An antibody against a Bacillota phosphoglycerate mutase

The target was a 2,3-diphosphoglycerate-dependent phosphoglycerate mutase from Bacillota, possibly a single domain of it. The site was mostly helical, with exposed hydrophobic side chains among polar and charged ones, and it was bordered by loops.

Target sequence: MKMYIIRHGQTPWNARKCLQGRSDVDLNENGIYLAELTGKALRDVTFDMAFTSPLIRAKHTAQCILAGRKVPIIEDERLIEISFGIYEGCCYAEENRQVPQQWIENFFHAPQDYVAAPGGESLDDVEKRTRNFMEDICSRKELQDKTILVSTHGCALRGLLNSIRESNREDYWHGGVSKNCAVSIVTCNRGEKPVLVEENHIYY

Starting antibody variable domains: VH: QVQLKESGPGILQPSQTLSLTCSFSGFSVSLSEIVVSWIRQPSGKGLEWLAHILPDDEKHYNPSLKSRLKISKDTSNNQVFLKITSVDTADTATYYCVQIGMDYWGQGTSVTVSS VL: DIVLTQSPGSLAVSLGQRATISCRASESLEKYDYNYLHWYQQKPGQPPKLLIYRASNRESGIPDRFSGSGSRTDFTLTINPVEADDVATYYCQQLTLYSSTFGAGTKLEIK

Predicted structure:
């Protein structure tokens, strides 16, 4: 099995540096274009199916990548972004920050010290559900010879990749936050350890 | 945040080449990650799309004007350029540069082609 | 190339009433289960302002008296109730990676 794992295209909240979490914010037109350029670069890859976060920005990205090809797109709740609870929609950029400075610095730079916002998820919550997704999909007999597109989010994507490497919480953001439409490639076979073949590749 | 500013000659003579510059300023936006467009509007008339330039430097033109249009960019100086050759009075308009996806329009630059 | 036909070319409406503006595309604007048609408002001496993106989504800061509907080739902008500040020209736009086109515009006036 070969998985192409992508972070969704740009949204208005990415452009303004606001926390999105579970808020159902769609791509902006630039995000659509970057996803379409990524799909053009992958036009020779035969995808058998796609899994997507239920959030519109991830589903819309998968649709742009597939460029109208008749590929089943299946929503999977395990691929949803970390919930930021009461801080969803708040800007985190230094010049107009609307969240506690230490809290957001912990999220990106000291994840071992990160505490979930009220009504939000911990990083342990994200890792648990993304690991469960990876173990489930990699174990499916019917998918072993297939090529799969996986459309997800920045934090959830790290959870997926961290599920195939042994890493400490402090290394949650190994290699940083993926850019919009960054593609990572994983190979996995039933009963074998998944292998990260490529990480955060940009096709546009 | 991001600001777009068009600049141009103001007034031209027929048969000259119109050269327009769109300058981007503001934090966090790279011409390697956005689509930029030129759009024009003659006084009292509708909007007309002229060209796109894509992050990978791919260029697309309005088919009715394609033979006279050239779009280009200088990513290091955050500038996008448009040239229109062999102008005539029909090219008199306000010219806008637009950052697609953030719906960010410049204020426009007025161009008059006078005989 | 996609042609957008707006109707009417001009419209006079009393304050507090409904204004309806139509945009018809020469081919379907539906892609990935989305309709890639946008609506703009333009006041004299100003650049266009986005009202509605992808047929039915209000842009941030746009009052809920503006709404968009329709799919594929037939789209409608509705202003209800019309206020004095709505005197402007309204444009529909299709936008793709490769091209863009605008409708000819609809001038809204107060009767």

Every structure and binding effect described here was predicted by computation, not measured. Numbering runs sequentially along each chain.

At the outset, the antibody's loops gathered around the target helix bearing N30, Y33 and L37, with light-chain CDR1 reaching across to target H60 and Q63. Each variant was compared with the current lead, initially this starting design.

Replacing L with W at light-chain position 97, in CDR3, was computed to be unfavorable. Leucine had rested against target Y33 and L37. Tryptophan kept Y33 and hydrogen-bonded to target E36, but both it and heavy-chain P55 lost L37, suggesting that the bulky ring fitted this hydrophobic patch poorly.

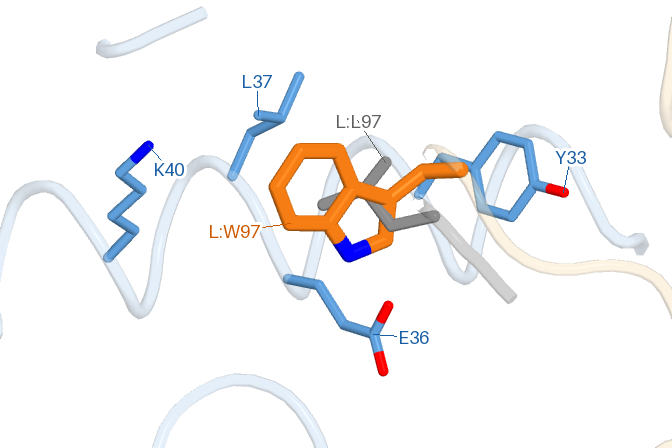
Light-chain L to W at position 97, with the old side chain gray, the new one orange, and target Y33, E36, L37 and K40 blue. Here and below, any dashes link polar atoms that lie close in one sampled model; some don't hold up in repeat predictions, and the text doesn't count them.

With Y to F at light-chain position 36, in CDR1, the modelled interaction got stronger. The ring stayed against target I32 but gave up its hydrogen bond to target H60. Nearby, light-chain Y34 traded a hydrogen bond to target Q63 for one to D26, while light-chain R54 lost its salt bridge to D26. Removing the hydroxyl may have let the loop settle better. This variant became the current lead.

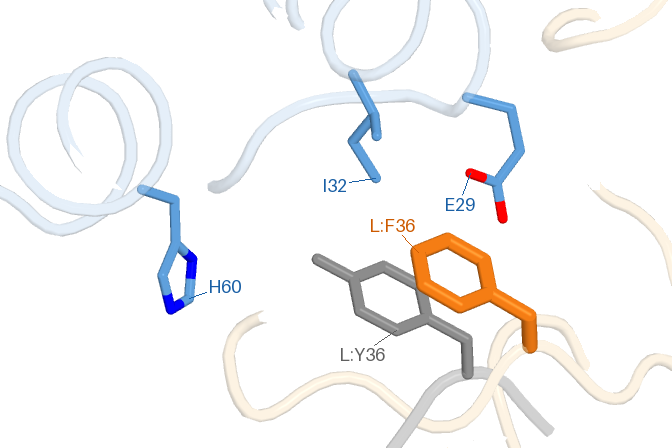
Light-chain Y to F at position 36, beside target E29, I32 and H60.

V to T at heavy-chain position 35, in CDR1, left predicted affinity essentially unchanged. Valine had only grazed target Y33, whereas the similarly shaped threonine made a backbone hydrogen bond to target N30. The replacement was not kept.

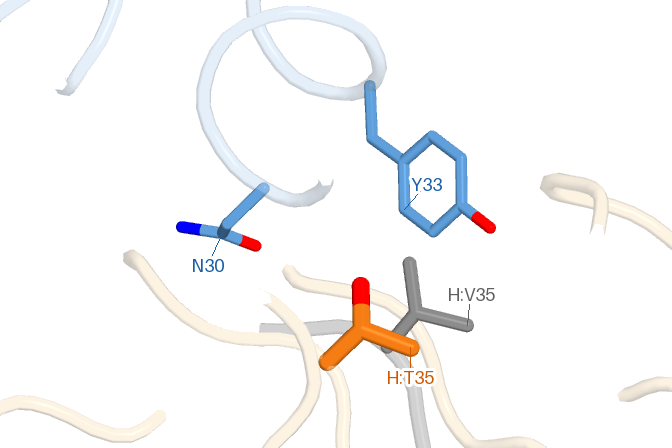
Heavy-chain V to T at position 35, near target N30 and Y33.

The next variant combined light-chain Y to Q at position 32, R to H at position 54 and L to V at position 97, and its predicted effect was strongly negative. The original residues had engaged target E36, E29 and Y33, respectively, among others. No reliable binding arrangement emerged, so new contacts could not be read, nor any single replacement blamed.

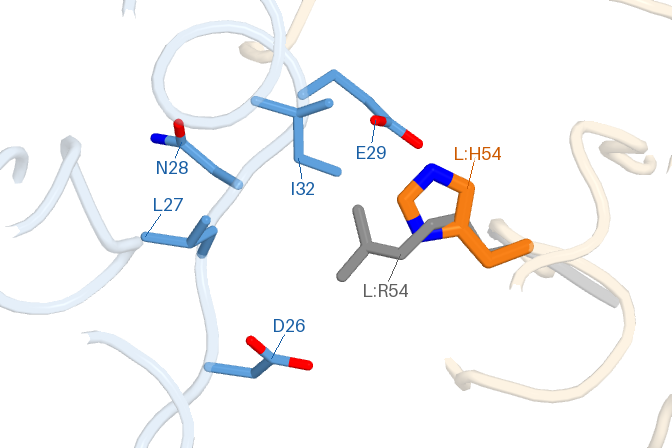
Light-chain R to H at position 54, with the variant overlaid on the earlier design's pose, near target D26, L27, E29 and I32.

For R to K alone at light-chain position 54, in CDR2, predicted affinity was much lower. Lysine retained the hydrogen bond to the backbone of target L27 and the contact with I32, but lost the salt bridge to target E29. Arginine's broad guanidinium group could probably reach both polar partners at once, as a single amine could not.

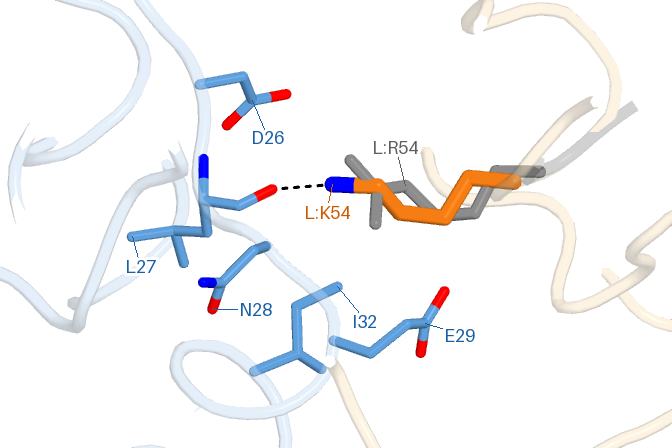
Light-chain R to K at position 54, near target D26, L27, E29 and I32.

The modelled interaction got weaker with Y to F at light-chain position 32, in CDR1. The ring still lay against target E36, Q63 and C64, and added A67, but the hydrogen bond to E36 disappeared. The extra packing apparently could not make up for the hydroxyl.

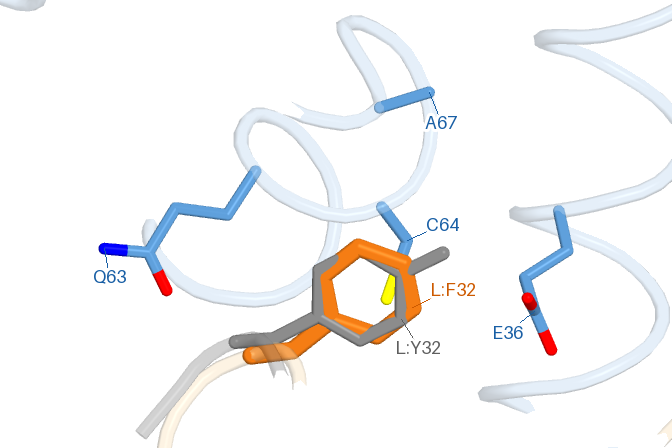
Light-chain Y to F at position 32, beside target E36, Q63, C64 and A67.

Y to F at light-chain position 34, in the same loop, was computed to be highly unfavorable. Tyrosine had hydrogen-bonded to target D26 and H60, while phenylalanine merely leaned on target I32 and H60. This polar corner seemed to need a hydrogen-bonding partner.

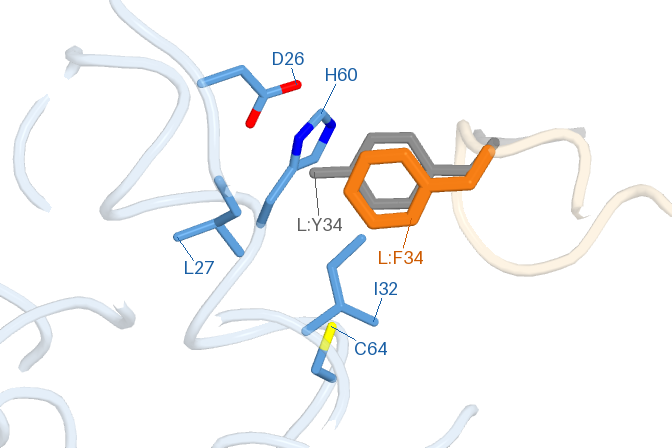
Light-chain Y to F at position 34, near target D26, I32 and H60.

Light-chain Y to K at position 32, L to V at position 95 and T to I at position 96 together gave far lower predicted affinity. The tyrosine had bonded to target E36, and the two CDR3 residues had brushed target Y33. The complex could not be modelled with confidence, leaving the individual effects unknown.

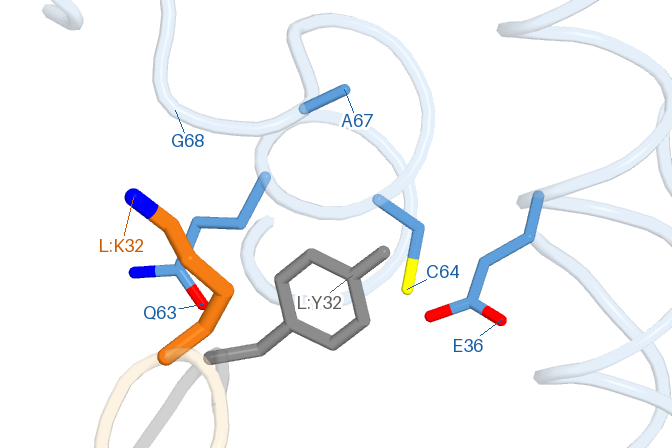
Light-chain Y to K at position 32, with target E36, Q63, C64 and A67.

I to V at heavy-chain position 34, in CDR1, had a neutral predicted effect. Both side chains made only glancing contact with target N30, so shortening this one probably sacrificed little. The current lead stayed.

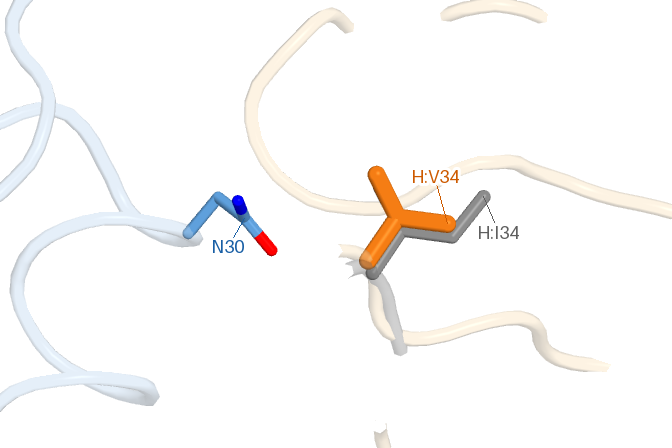
Heavy-chain I to V at position 34, near target N30.

After Q to L at heavy-chain position 99, in CDR3, the modelled interaction was about the same. Glutamine had scarcely reached target N30, and leucine made no consistent contact, suggesting a peripheral position. Glutamine was retained.

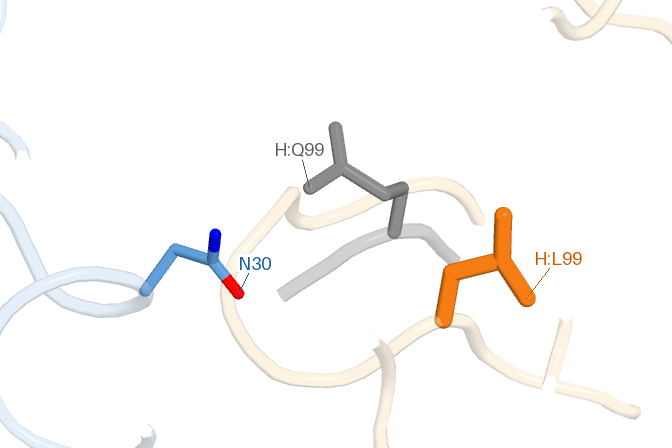
Heavy-chain Q to L at position 99, near target N30.

A variant with light-chain K to R at position 31, Y to F at position 34 and F to T at position 36 had a negative predicted effect. Arginine preserved the salt bridge to target E36, but position 34 lost its hydrogen bonds to target D26 and H60, and position 36 let go of target I32. The penalty was milder than for the position 34 replacement alone, perhaps because light-chain D33 now bonded to H60.

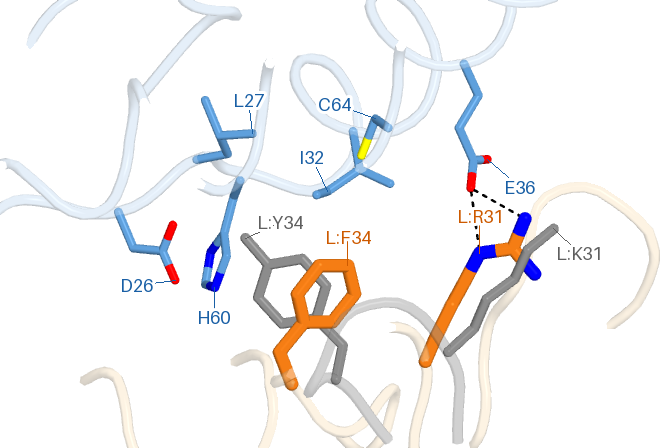
Light-chain Y to F at position 34 and K to R at position 31, with target D26, I32, E36 and H60.

Predicted affinity was lower with V to A at heavy-chain position 35. Valine had lightly touched target Y33, and alanine lightly touched both Y33 and N30. The contacts offered little explanation, although a branched side chain may have supported the loop better.

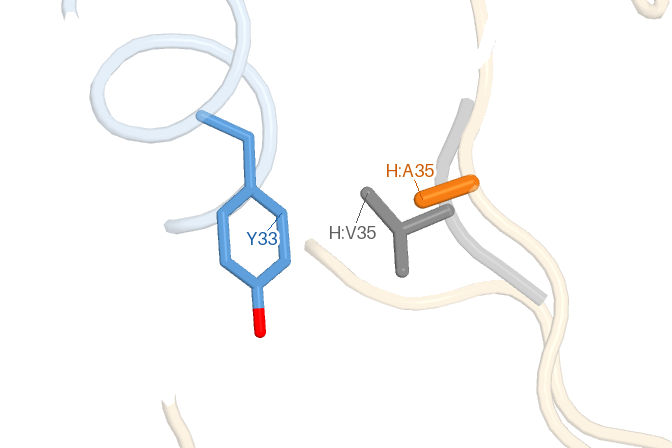
Heavy-chain V to A at position 35, beside target Y33.

D to N at heavy-chain position 56, in CDR2, was computed to be favorable. Aspartate had skimmed target L37 and K40, and asparagine skimmed target L37 and Y204. Such faint contacts did not explain the gain, though a neutral amide may be easier to accommodate beside hydrophobic residues. This variant became the current lead.

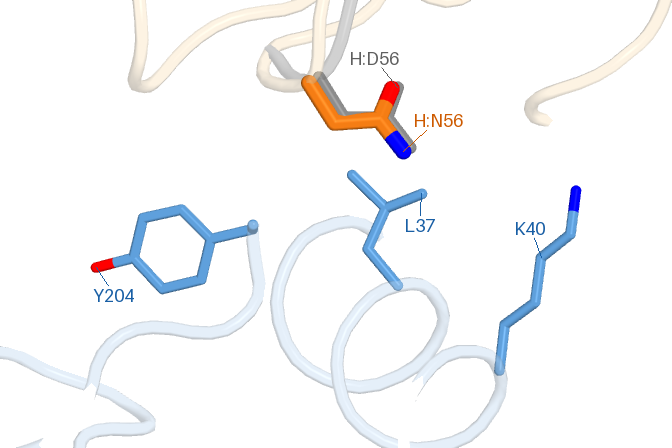
Heavy-chain D to N at position 56, near target L37, K40 and Y204.

Heavy-chain V to T at position 35 was then combined with light-chain Y to R at position 34 and L to I at position 97, and the predicted effect was positive. Threonine added hydrogen bonds to target N30 while keeping valine's contact with Y33. Arginine turned tyrosine's hydrogen bond to target D26 into a salt bridge and bonded to H60 and Q63. Isoleucine held target Y33 and L37 but no longer touched E36. The new charge pair plausibly helped, but none of the replacements could be credited individually, and threonine alone had earlier been neutral. All three passed into the current lead.

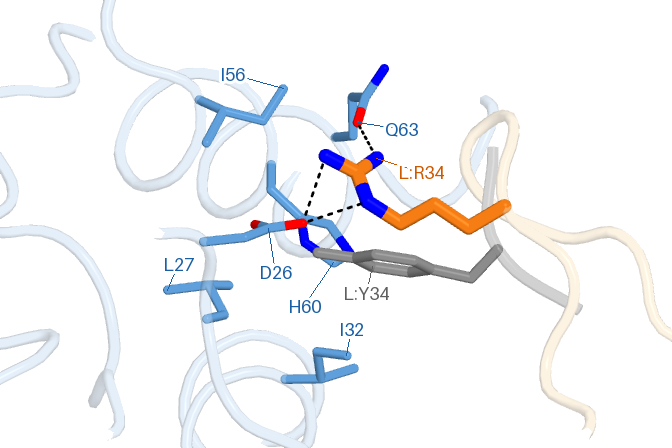
Light-chain Y to R at position 34, with target D26, H60 and Q63.

The modelled interaction got much weaker with I to N at heavy-chain position 100, in CDR3. Both residues sat against target Y33, but a polar amide was probably a poor partner for that ring. Heavy-chain T35 also lost its hydrogen bonds to target N30.

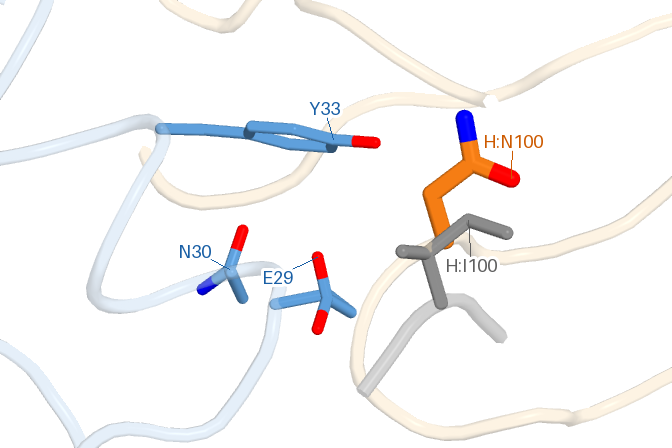
Heavy-chain I to N at position 100, near target E29, N30 and Y33.

With E to S at heavy-chain position 33, in CDR1, predicted affinity was far lower. The backbone still bonded to target N30, but short, uncharged serine could not keep the salt bridge to target K179. That loss was the likeliest cause, though heavy-chain T35's hold on N30 also loosened.

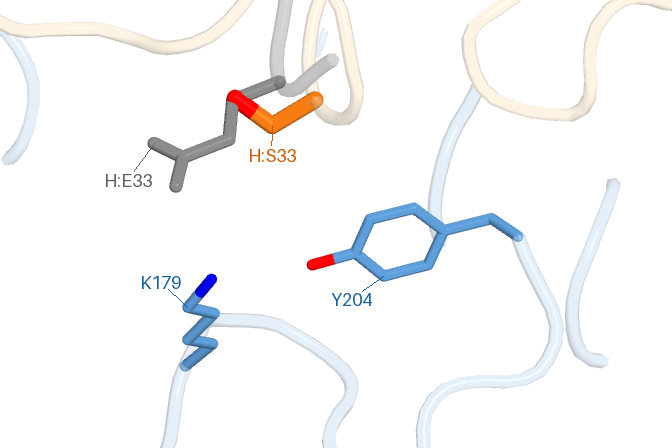
Heavy-chain E to S at position 33, near target K179 and Y204.

The predicted effect of T to L at heavy-chain position 35 was negative. Leucine still met target Y33 but lost threonine's hydrogen bonds to target N30, and heavy-chain E33 lost its backbone bond there too. The larger side chain may have displaced the loop.

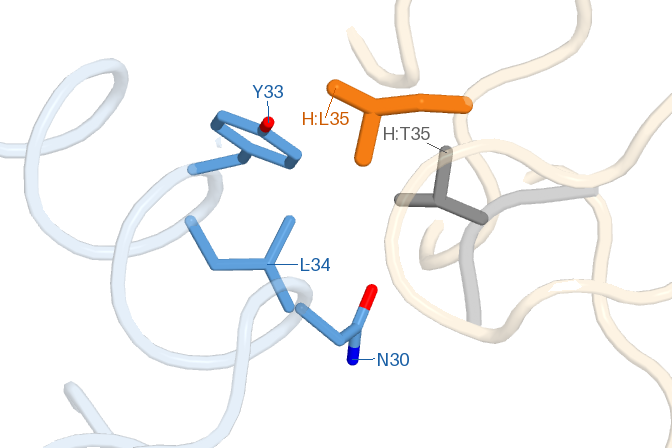
Heavy-chain T to L at position 35, beside target N30, Y33 and L34.

The best design overall therefore carried heavy-chain T35 and N56 with light-chain R34, F36 and I97. Its interface was modelled with confidence, and its predicted affinity was far higher than that of the starting design.

Final sequence: VH: QVQLKESGPGILQPSQTLSLTCSFSGFSVSLSEITVSWIRQPSGKGLEWLAHILPNDEKHYNPSLKSRLKISKDTSNNQVFLKITSVDTADTATYYCVQIGMDYWGQGTSVTVSS VL: DIVLTQSPGSLAVSLGQRATISCRASESLEKYDRNFLHWYQQKPGQPPKLLIYRASNRESGIPDRFSGSGSRTDFTLTINPVEADDVATYYCQQLTIYSSTFGAGTKLEIK

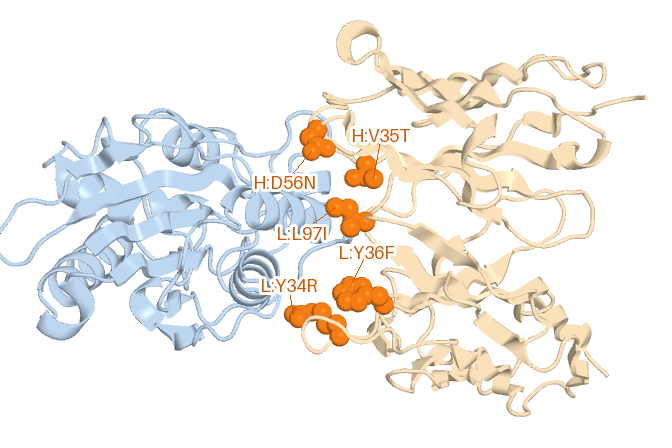
The whole final complex, with the target pale blue, the antibody pale orange, and side chains that differ from the start as orange spheres.

For this target, the predictions favored a hydrophobic center ringed by well-matched polar partners. Target Y33 and L37 suited aliphatic side chains, with I at heavy-chain position 100 and L or I at light-chain position 97, while target I32 suited F at light-chain position 36. Around them, the preferred partners were heavy-chain E33 for target K179, light-chain R54 for target E29, light-chain Y32 for target E36, and a hydrogen-bond donor, R or Y, at light-chain position 34 for target D26 and H60. Heavy-chain position 35 did best with a small branched residue, T or V, and heavy-chain position 56 with N rather than D.

The predictions argued against W at light-chain position 97, K at light-chain position 54, and F at light-chain positions 32 and 34. On the heavy chain, they disfavored removing the charge at position 33, making position 100 polar, and placing A or L at position 35.